Designing a nanobody against an Enterococcus PqqD family protein

Target, the PqqD family protein from Enterococcus: MLAINNKTTYDIRKNSIIISNGQDGFKLDDLVSITLFKEIVGKKKCSKKELISLTLSRFNLDEKQLSTVEQEVSNFISQLVAVNILEVI

Starting nanobody, numbered sequentially rather than by an antibody scheme: EVQLVESGGGLVQPGGSLRLSCAASGVTFSDYYAGWFRQAPGKGREFVATHGRSRDSDRTNYADSVKGRFTISRDNAGNSVYLQMNSLRAEDTAVYYCLFLQRRDGDGVDFDTYWGQGTQVTVSS

Co-folded model of the target and the binder:
């Protein structure tokens, strides 16, 4: 399960999200990353599986694209966990 | 080109210690995060530890399962990150991968992500 780290602050804008981990500032400005981050915020706890399913359904992707979506979601998660924006709970 | 080389893995008894090292080449070392993930047989990679862009220990984060037992540290001058693993348990058996995240832009989440090849840690009697 994934959640927003308790030291993370963010500002959701129309076409971007501005995020701070208390040390560094970050910007999400691509539609997929914005969608995934908003889902985690809204649910407070998300699984990787839920984020993959959301990506497939929201962007009308099929099973031929599953491996690519899994890789992209996994990279998103790994990067944000490594910079302490997300945490594994 | 960025290359990461892990070392320090091996076979150790429960309660023992190991120190993993990850040496990086081909990076500009001022603005990267460094960390460790692990993968046990039949499982996905799981987060272990990360260190922020400075040598300040306040910028470390750990998975709950390793807190108090593992310590991440880094040597920016030597382009290395380390994982000191104490009080090892059977469930720590995994291939350990180091990870470097280099920011391309000042405030973007546009990282170049680099993984090492992995080093095996086996905790067994």
């Amino acid at each position: 399960m994934l959640a927003i780290n308790n030291k993370t602050t963010y500002d959701i804008r129309k076409n971007s999200i501005i995020i701070s981990n208390g040390q560094d500032g970050f910007k999400l400005d691509d539609l997929v990353s914005i969608t995934l981050f908003k889902e985690i915020v809204g649910k407070k706890k998300c699984s990787k599986k839920e984020l993959i399913s959301l990506t497939l359904s929201r962007f009308n992707l099929d099973e031929k694209q599953l491996s690519t979506v899994e890789q992209e979601v996994s990279n998103f998660i790994s990067q944000l966990v490594a910079v302490n924006i997300l945490e594994v709970i | 080109e960025v290359q990461l080389v892990e070392s320090g893995g091996g076979l150790v008894q429960p309660g023992g210690s190991l120190r993993l090292s990850c040496a990086a080449s081909g990076v500009t070392f001022s603005d990267y995060y460094a960390g460790w993930f692990r993968q046990a047989p039949g499982k996905g990679r799981e987060f272990v530890a990360t260190h922020g862009r400075s040598r300040d220990s306040d910028r470390t984060n750990y998975a709950d399962s390793v807190k108090g037992r593992f310590t991440i540290s880094r040597d920016n001058a030597g382009n290395s990150v380390y994982l000191q693993m104490n009080s090892l348990r059977a469930e720590d058996t995994a291939v350990y991968y180091c990870l470097f995240l280099q920011r391309r832009d000042g405030d973007g989440v546009d990282f170049d992500t680099y993984w090492g090849q992995g080093t095996q840690v086996t905790v067994s009697s």

All structures and outcomes here are computed predictions, not measurements.

1. For Y to K at position 33, R to S at 59 and L to I at 101, the model expects binding to fall. Originally, binder Y33 in CDR1 hydrogen-bonds to target N21 and D24, binder R59 lies against target Q23, and binder L101 meets target Q79, A82 and V83. The variant has no reliable pose, and blame cannot be apportioned.

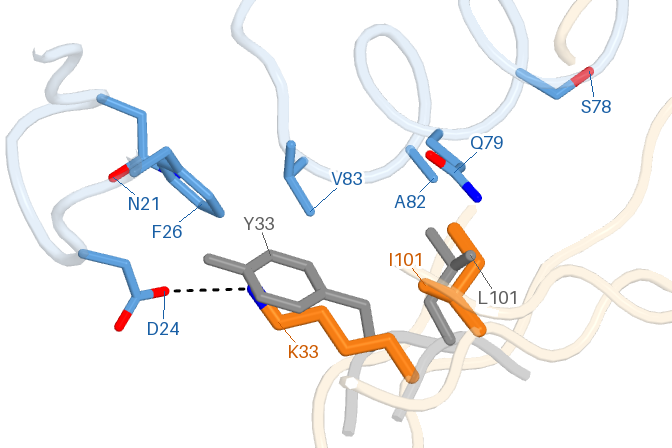
Y to K at 33 and L to I at 101 near target N21, D24, Q79 and V83, with old side chains gray, new ones orange and target residues blue. These views use one predicted model apiece and draw its polar contacts as dashes; the text counts only contacts that most of the models share.

2. The binder bearing D to G at position 107 is predicted to stick as well as the best design so far, still the starting sequence. Neither residue at this CDR3 position makes steady target contact, so the acid seems dispensable. The mutation is not kept.

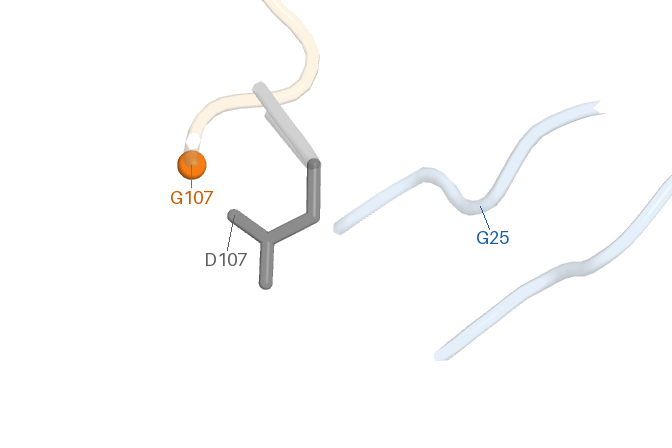
D to G at 107 near target G25.

3. Basically, T to I at position 50, R to A at 53 and R to S at 103 push predicted binding downward. Binder T50 rests on target A82, and both arginines form salt bridges with target D24. Removing those charges may be why no dependable pose emerges, though isoleucine could also contribute.

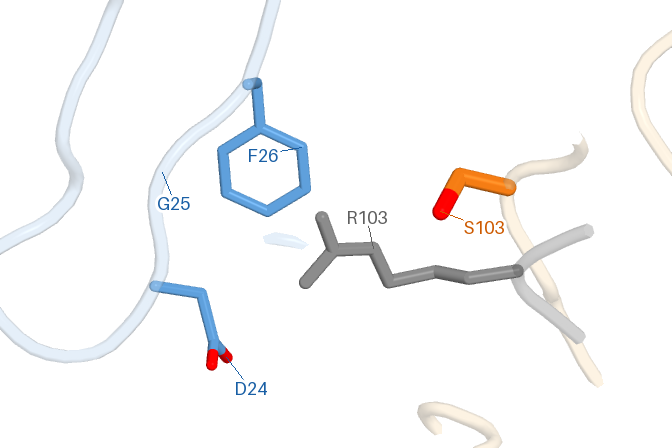
R to S at 103, overlaid on the earlier pose, near target D24 and F26.

4. With R to S at position 55, D to G at 107 and V to F at 109, the modelled interaction is favoured, and all three carry forward. Binder V109 touched target F26 and K27. The larger F109 keeps the backbone hydrogen bond to K27 and reaches target L28, F76, Q79 and L80, a largely hydrophobic patch suited to a ring. Binder G107 also bonds to the K27 backbone, while position 55 stays clear of the target. Since glycine alone was neutral, phenylalanine is the likeliest contributor, though it is not isolated.

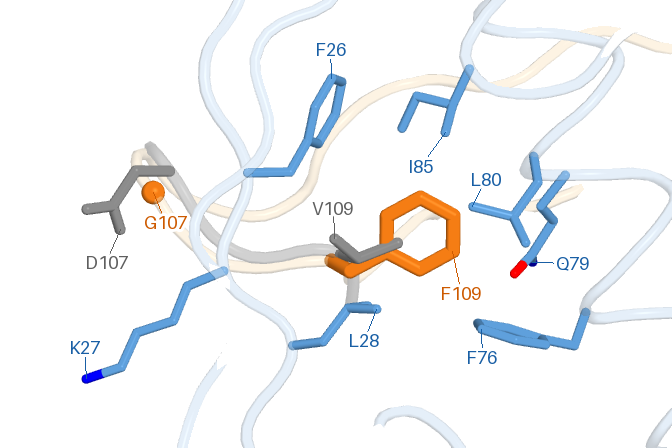
V to F at 109 and D to G at 107 with target F26, K27, L28, F76 and L80.

5. The variant with L to N at position 101 and R to E at 103 shows much poorer predicted binding, and its pose is uncertain. Binder L101 leans on target Q79, while binder R103 now touches target F26 and hydrogen-bonds to the G25 backbone. Asparagine sacrifices nonpolar surface, and glutamate may be repelled by nearby target D24.

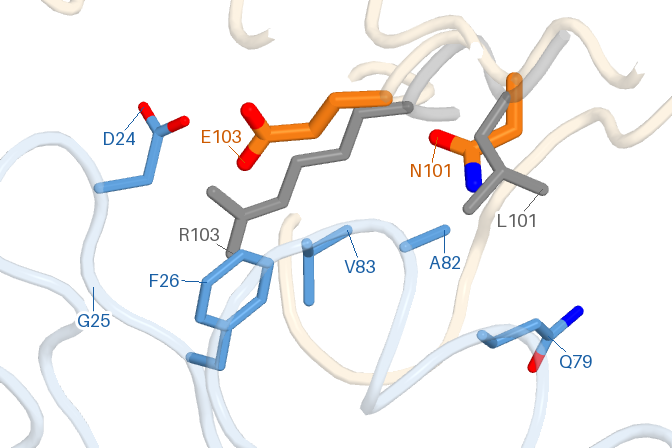
L to N at 101 and R to E at 103, overlaid on the earlier pose, near target D24, F26 and Q79.

6. The computed effect of L to R at position 101 is strongly negative. This mutation alone leaves no trustworthy pose. Leucine sits against Q79 on the target helix, where a long, charged side chain is probably hard to accommodate.

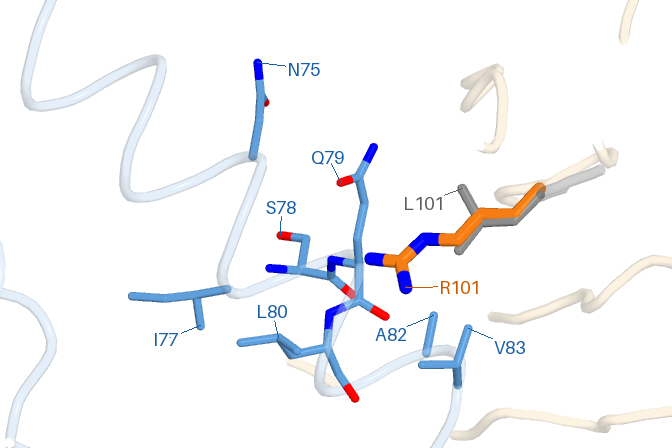
L to R at 101, overlaid on the earlier pose, near target Q79, A82 and V83.

7. For Y to E at position 33, R to D at 53 and S to R at 54, the model expects binding to fall sharply. Binder Y33 and R53 both engage target D24, whereas binder S54 only grazes target Q23. The variant cannot be placed reliably, plausibly because acids now face an acid.

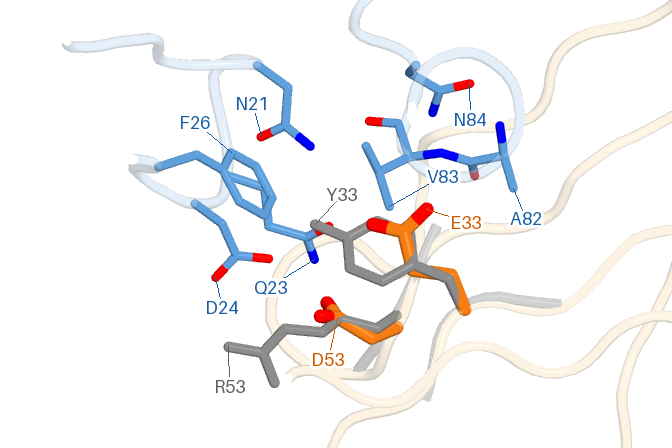
Y to E at 33 and R to D at 53, overlaid on the earlier pose, near target N21, Q23 and D24.

8. The binder bearing S to R at position 55, G to F at 108 and F to L at 109 is predicted to stick less well than the best design so far. Binder S55 has no steady contact, and G108 merely brushes target F26 and K27. No firm pose results. Leucine may cover the hydrophobic patch less fully than binder F109, but the mutations are not separated.

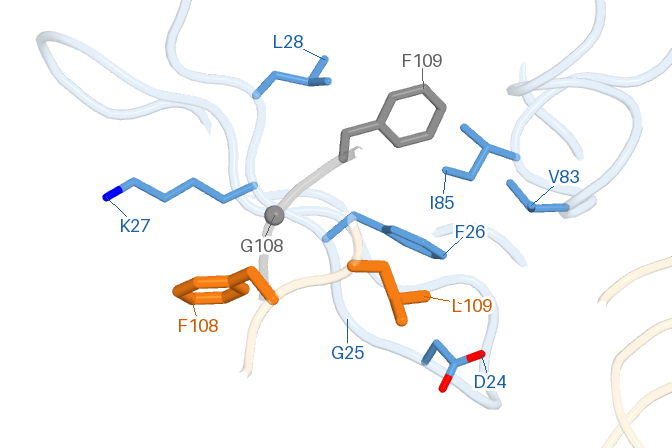
F to L at 109 and G to F at 108, overlaid on the earlier pose, near target F26, K27 and L28.

9. Basically, Y to V at position 33 and T to Y at 50 push predicted binding far downward, leaving the pose unresolved. Valine cannot make tyrosine's hydrogen bonds to target N21 and D24. Binder T50 sits close enough to bond to the backbone of target A82, so a ring there may be too bulky.

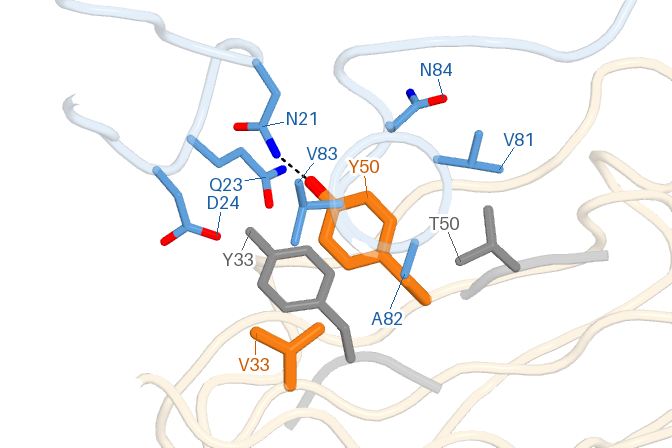
Y to V at 33 and T to Y at 50 near target N21, D24 and A82.

10. With G to R at position 52 and G to Y at 108, the modelled interaction is favoured, and both are kept. The glycines hardly met the target. Now binder R52 in CDR2 forms a salt bridge with target D24, and binder Y108 lies across target I18, G25 and K27. The pose shifts: binder R53 loses D24, R103 regains it, and L101 leaves target Q79. Either new side chain could account for the gain.

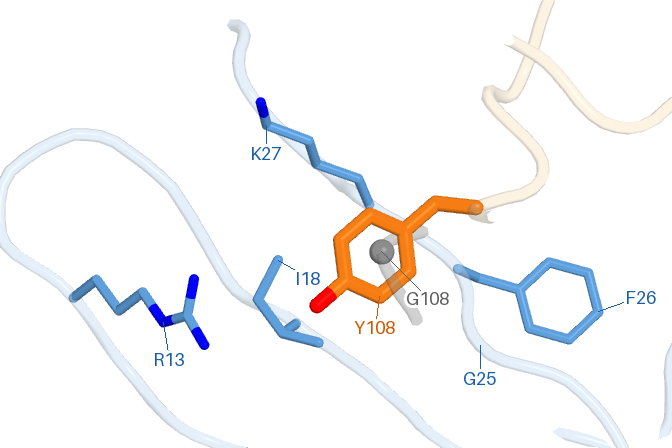
G to Y at 108 near target I18, G25 and K27, with the old binder overlaid on the new pose.

11. The variant with Y to R at position 33, G to S at 107 and Y to G at 108 shows much poorer predicted binding and no settled pose. Binder G107 has no steady contact at this stage. The other mutations remove rings that cover target F26 and V83 (from position 33) and I18 and K27 (from 108), a likely cost.

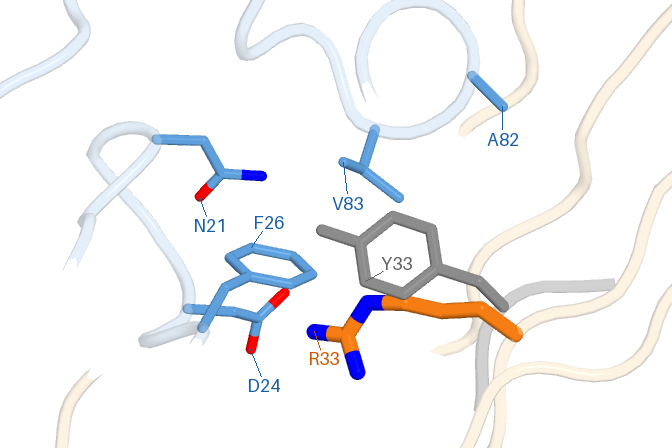
Y to R at 33, overlaid on the earlier pose, near target N21, D24 and F26.

12. The computed effect of Q to R at position 102, G to P at 106 and T to Q at 113 is positive, and all are retained. Positions 102 and 106 make no steady contact before or after. Binder T113 had lost its target contact, but the longer Q113 hydrogen-bonds to target N75 and Q79. The pose shifts again, returning binder L101 to target Q79 and moving R103 from target D24 to G25 and F26. Glutamine offers the clearest explanation, though proline might help by stiffening the loop.

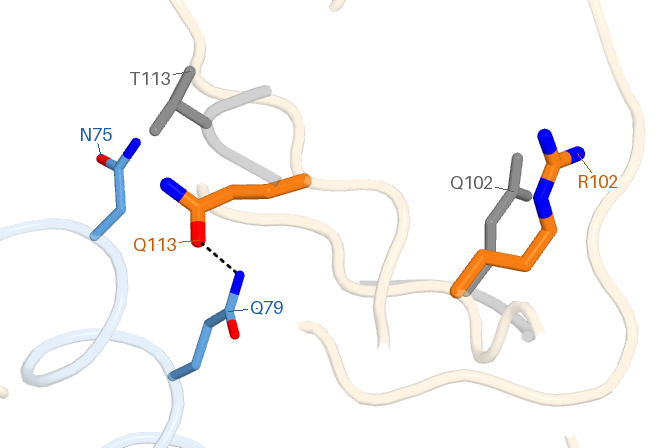
T to Q at 113 and Q to R at 102 with target N75 and Q79, the old binder overlaid on the new pose.

13. For Y to F at position 33 and R to D at 103, the model expects binding to fall sharply, with no credible pose. Phenylalanine lacks the hydroxyl for bonding to target N21 and D24. Aspartate gives up arginine's contacts with target G25 and F26 and brings negative charge near D24. Either could be responsible.

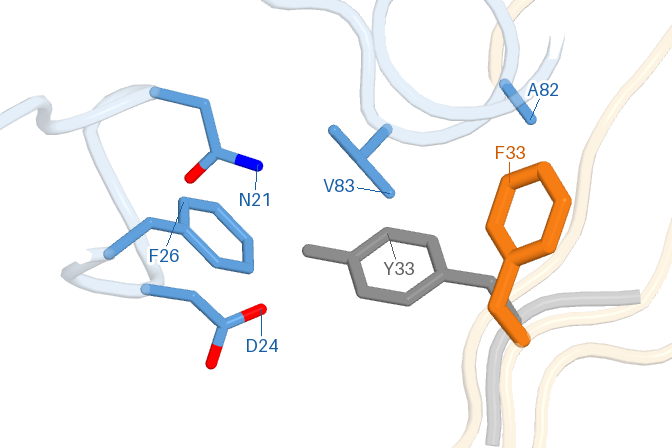
Y to F at 33, overlaid on the earlier pose, near target N21, D24 and F26.

14. The binder bearing R to Y at position 103 is predicted to stick far less well than the best design so far. Even an uncharged replacement leaves the pose in doubt. Arginine's reach and positive charge probably suit the stretch from target D24 to F26, consistent with the serine, glutamate and aspartate variants.

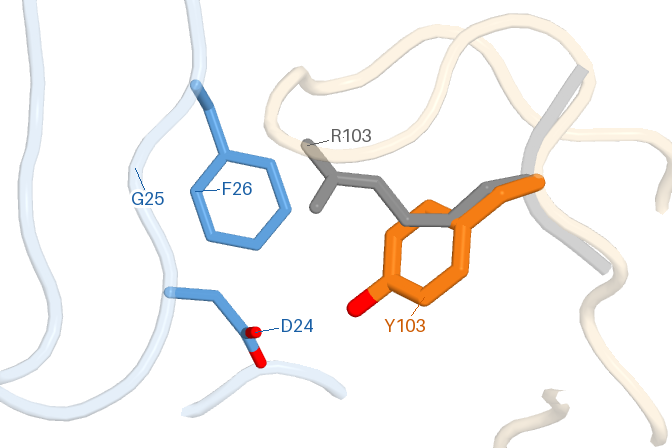
R to Y at 103, overlaid on the earlier pose, near target D24, G25 and F26.

15. Basically, D to R at position 105 pushes predicted binding upward, and it is kept. The aspartate made no steady contact, whereas arginine forms a salt bridge with target D29, although binder F111 loses target V83. Replacing a like charge with an opposite one plausibly explains this single mutation's benefit.

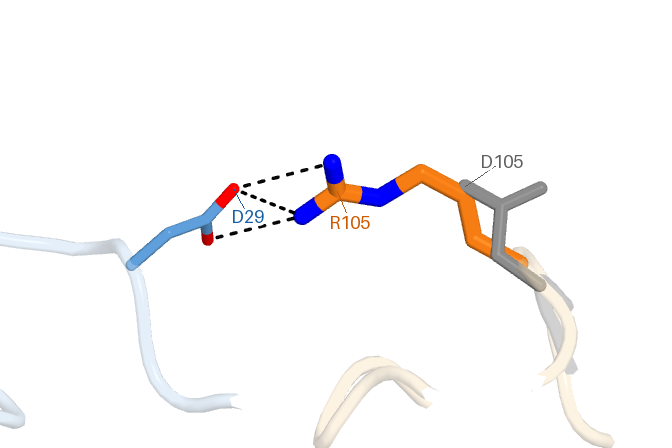
D to R at 105 with target D29.

16. With R to Y at position 52, the modelled interaction is essentially unaffected, so arginine stays. Tyrosine still rests on target D24 and swaps the salt bridge for a hydrogen bond, while binder Y33 loses its bond to target N21. A polar partner for D24 seems sufficient here.

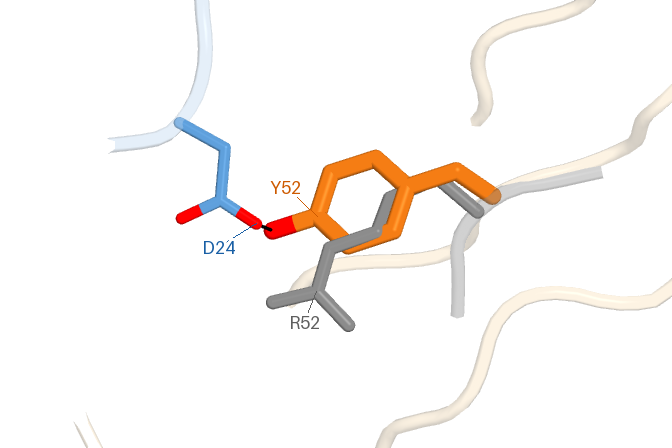
R to Y at 52 with target D24.

17. The variant with L to F at position 101 shows much poorer predicted binding and cannot be positioned with confidence. Phenylalanine is hydrophobic like leucine, so shape seems to matter too: the space beside target Q79 may not admit a rigid ring.

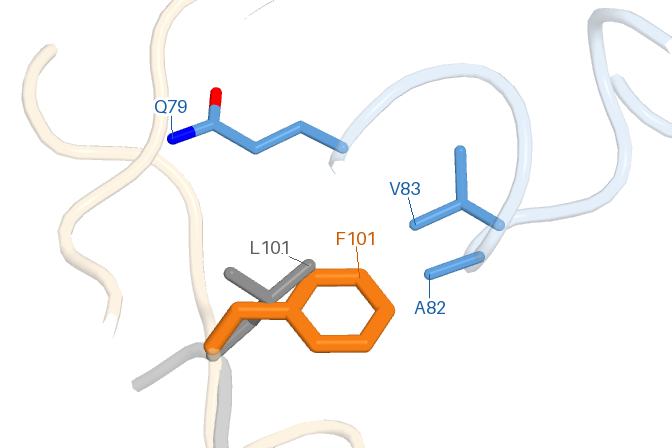
L to F at 101, overlaid on the earlier pose, near target Q79, A82 and V83.

18. The computed effect of R to W at position 52, R to Q at 59 and Y to N at 108 is strongly negative. Binder W52 touches target Q23 instead of pairing with D24, and binder Q59 keeps its Q23 contact. Binder N108 hydrogen-bonds to target D29 but gives up tyrosine's packing on K27 and D29. Binder R105 also loses its D29 salt bridge, and F109 loses target I85. The losses apparently outweigh the new bond.

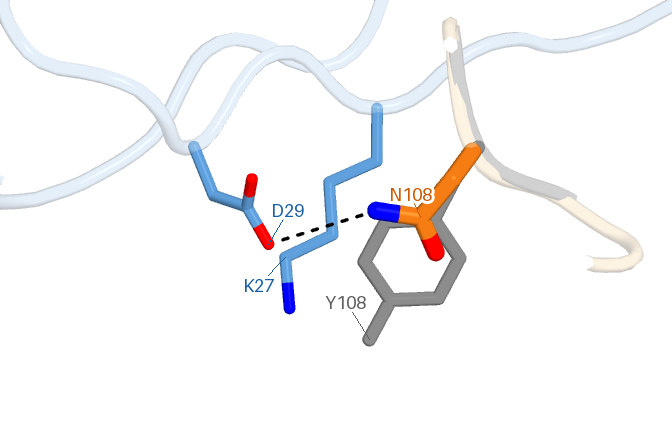
Y to N at 108 with target K27 and D29.

The best design overall is variant 15, which includes the mutations from variants 4, 10 and 12. It has a confidently modelled interface and is predicted to bind far better than the start.

Final sequence: EVQLVESGGGLVQPGGSLRLSCAASGVTFSDYYAGWFRQAPGKGREFVATHRRSSDSDRTNYADSVKGRFTISRDNAGNSVYLQMNSLRAEDTAVYYCLFLRRRRPGYFDFDQYWGQGTQVTVSS

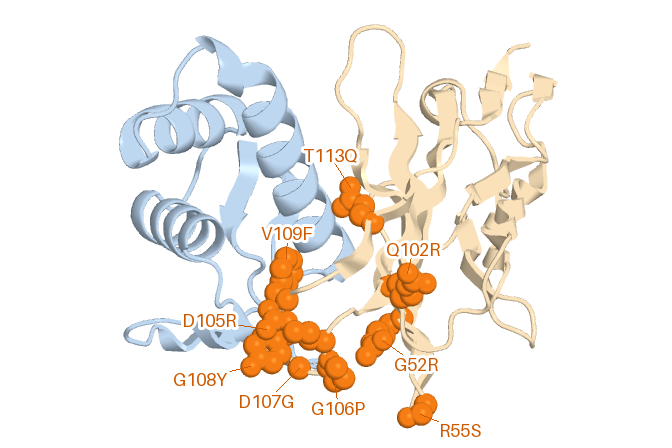
The final complex, with the target pale blue, the binder pale orange and side chains that differ from the start as orange spheres.

The predictions favour a CDR3 whose backbone pairs with target K27 through binder G107 and F109, with an aromatic ring at 109 covering target F26, L28, F76, L80 and I85, and tyrosine at 108 lying over K27. Along the target helix, they favour leucine at binder 101, a long polar side chain at 113 for target N75 and Q79, and a small threonine at 50 against target A82, alongside the unmutated framework contacts of binder F37, F47 and N61.

The target's acids are best met by positive charges or hydrogen-bond donors: binder Y33 and arginine or tyrosine at 52 for D24, and arginine at 105 for D29. The predictions argue against acids near target D24 and against replacing binder L101 or R103. Every variant that replaces binder Y33 also fares worse, though always with other mutations present.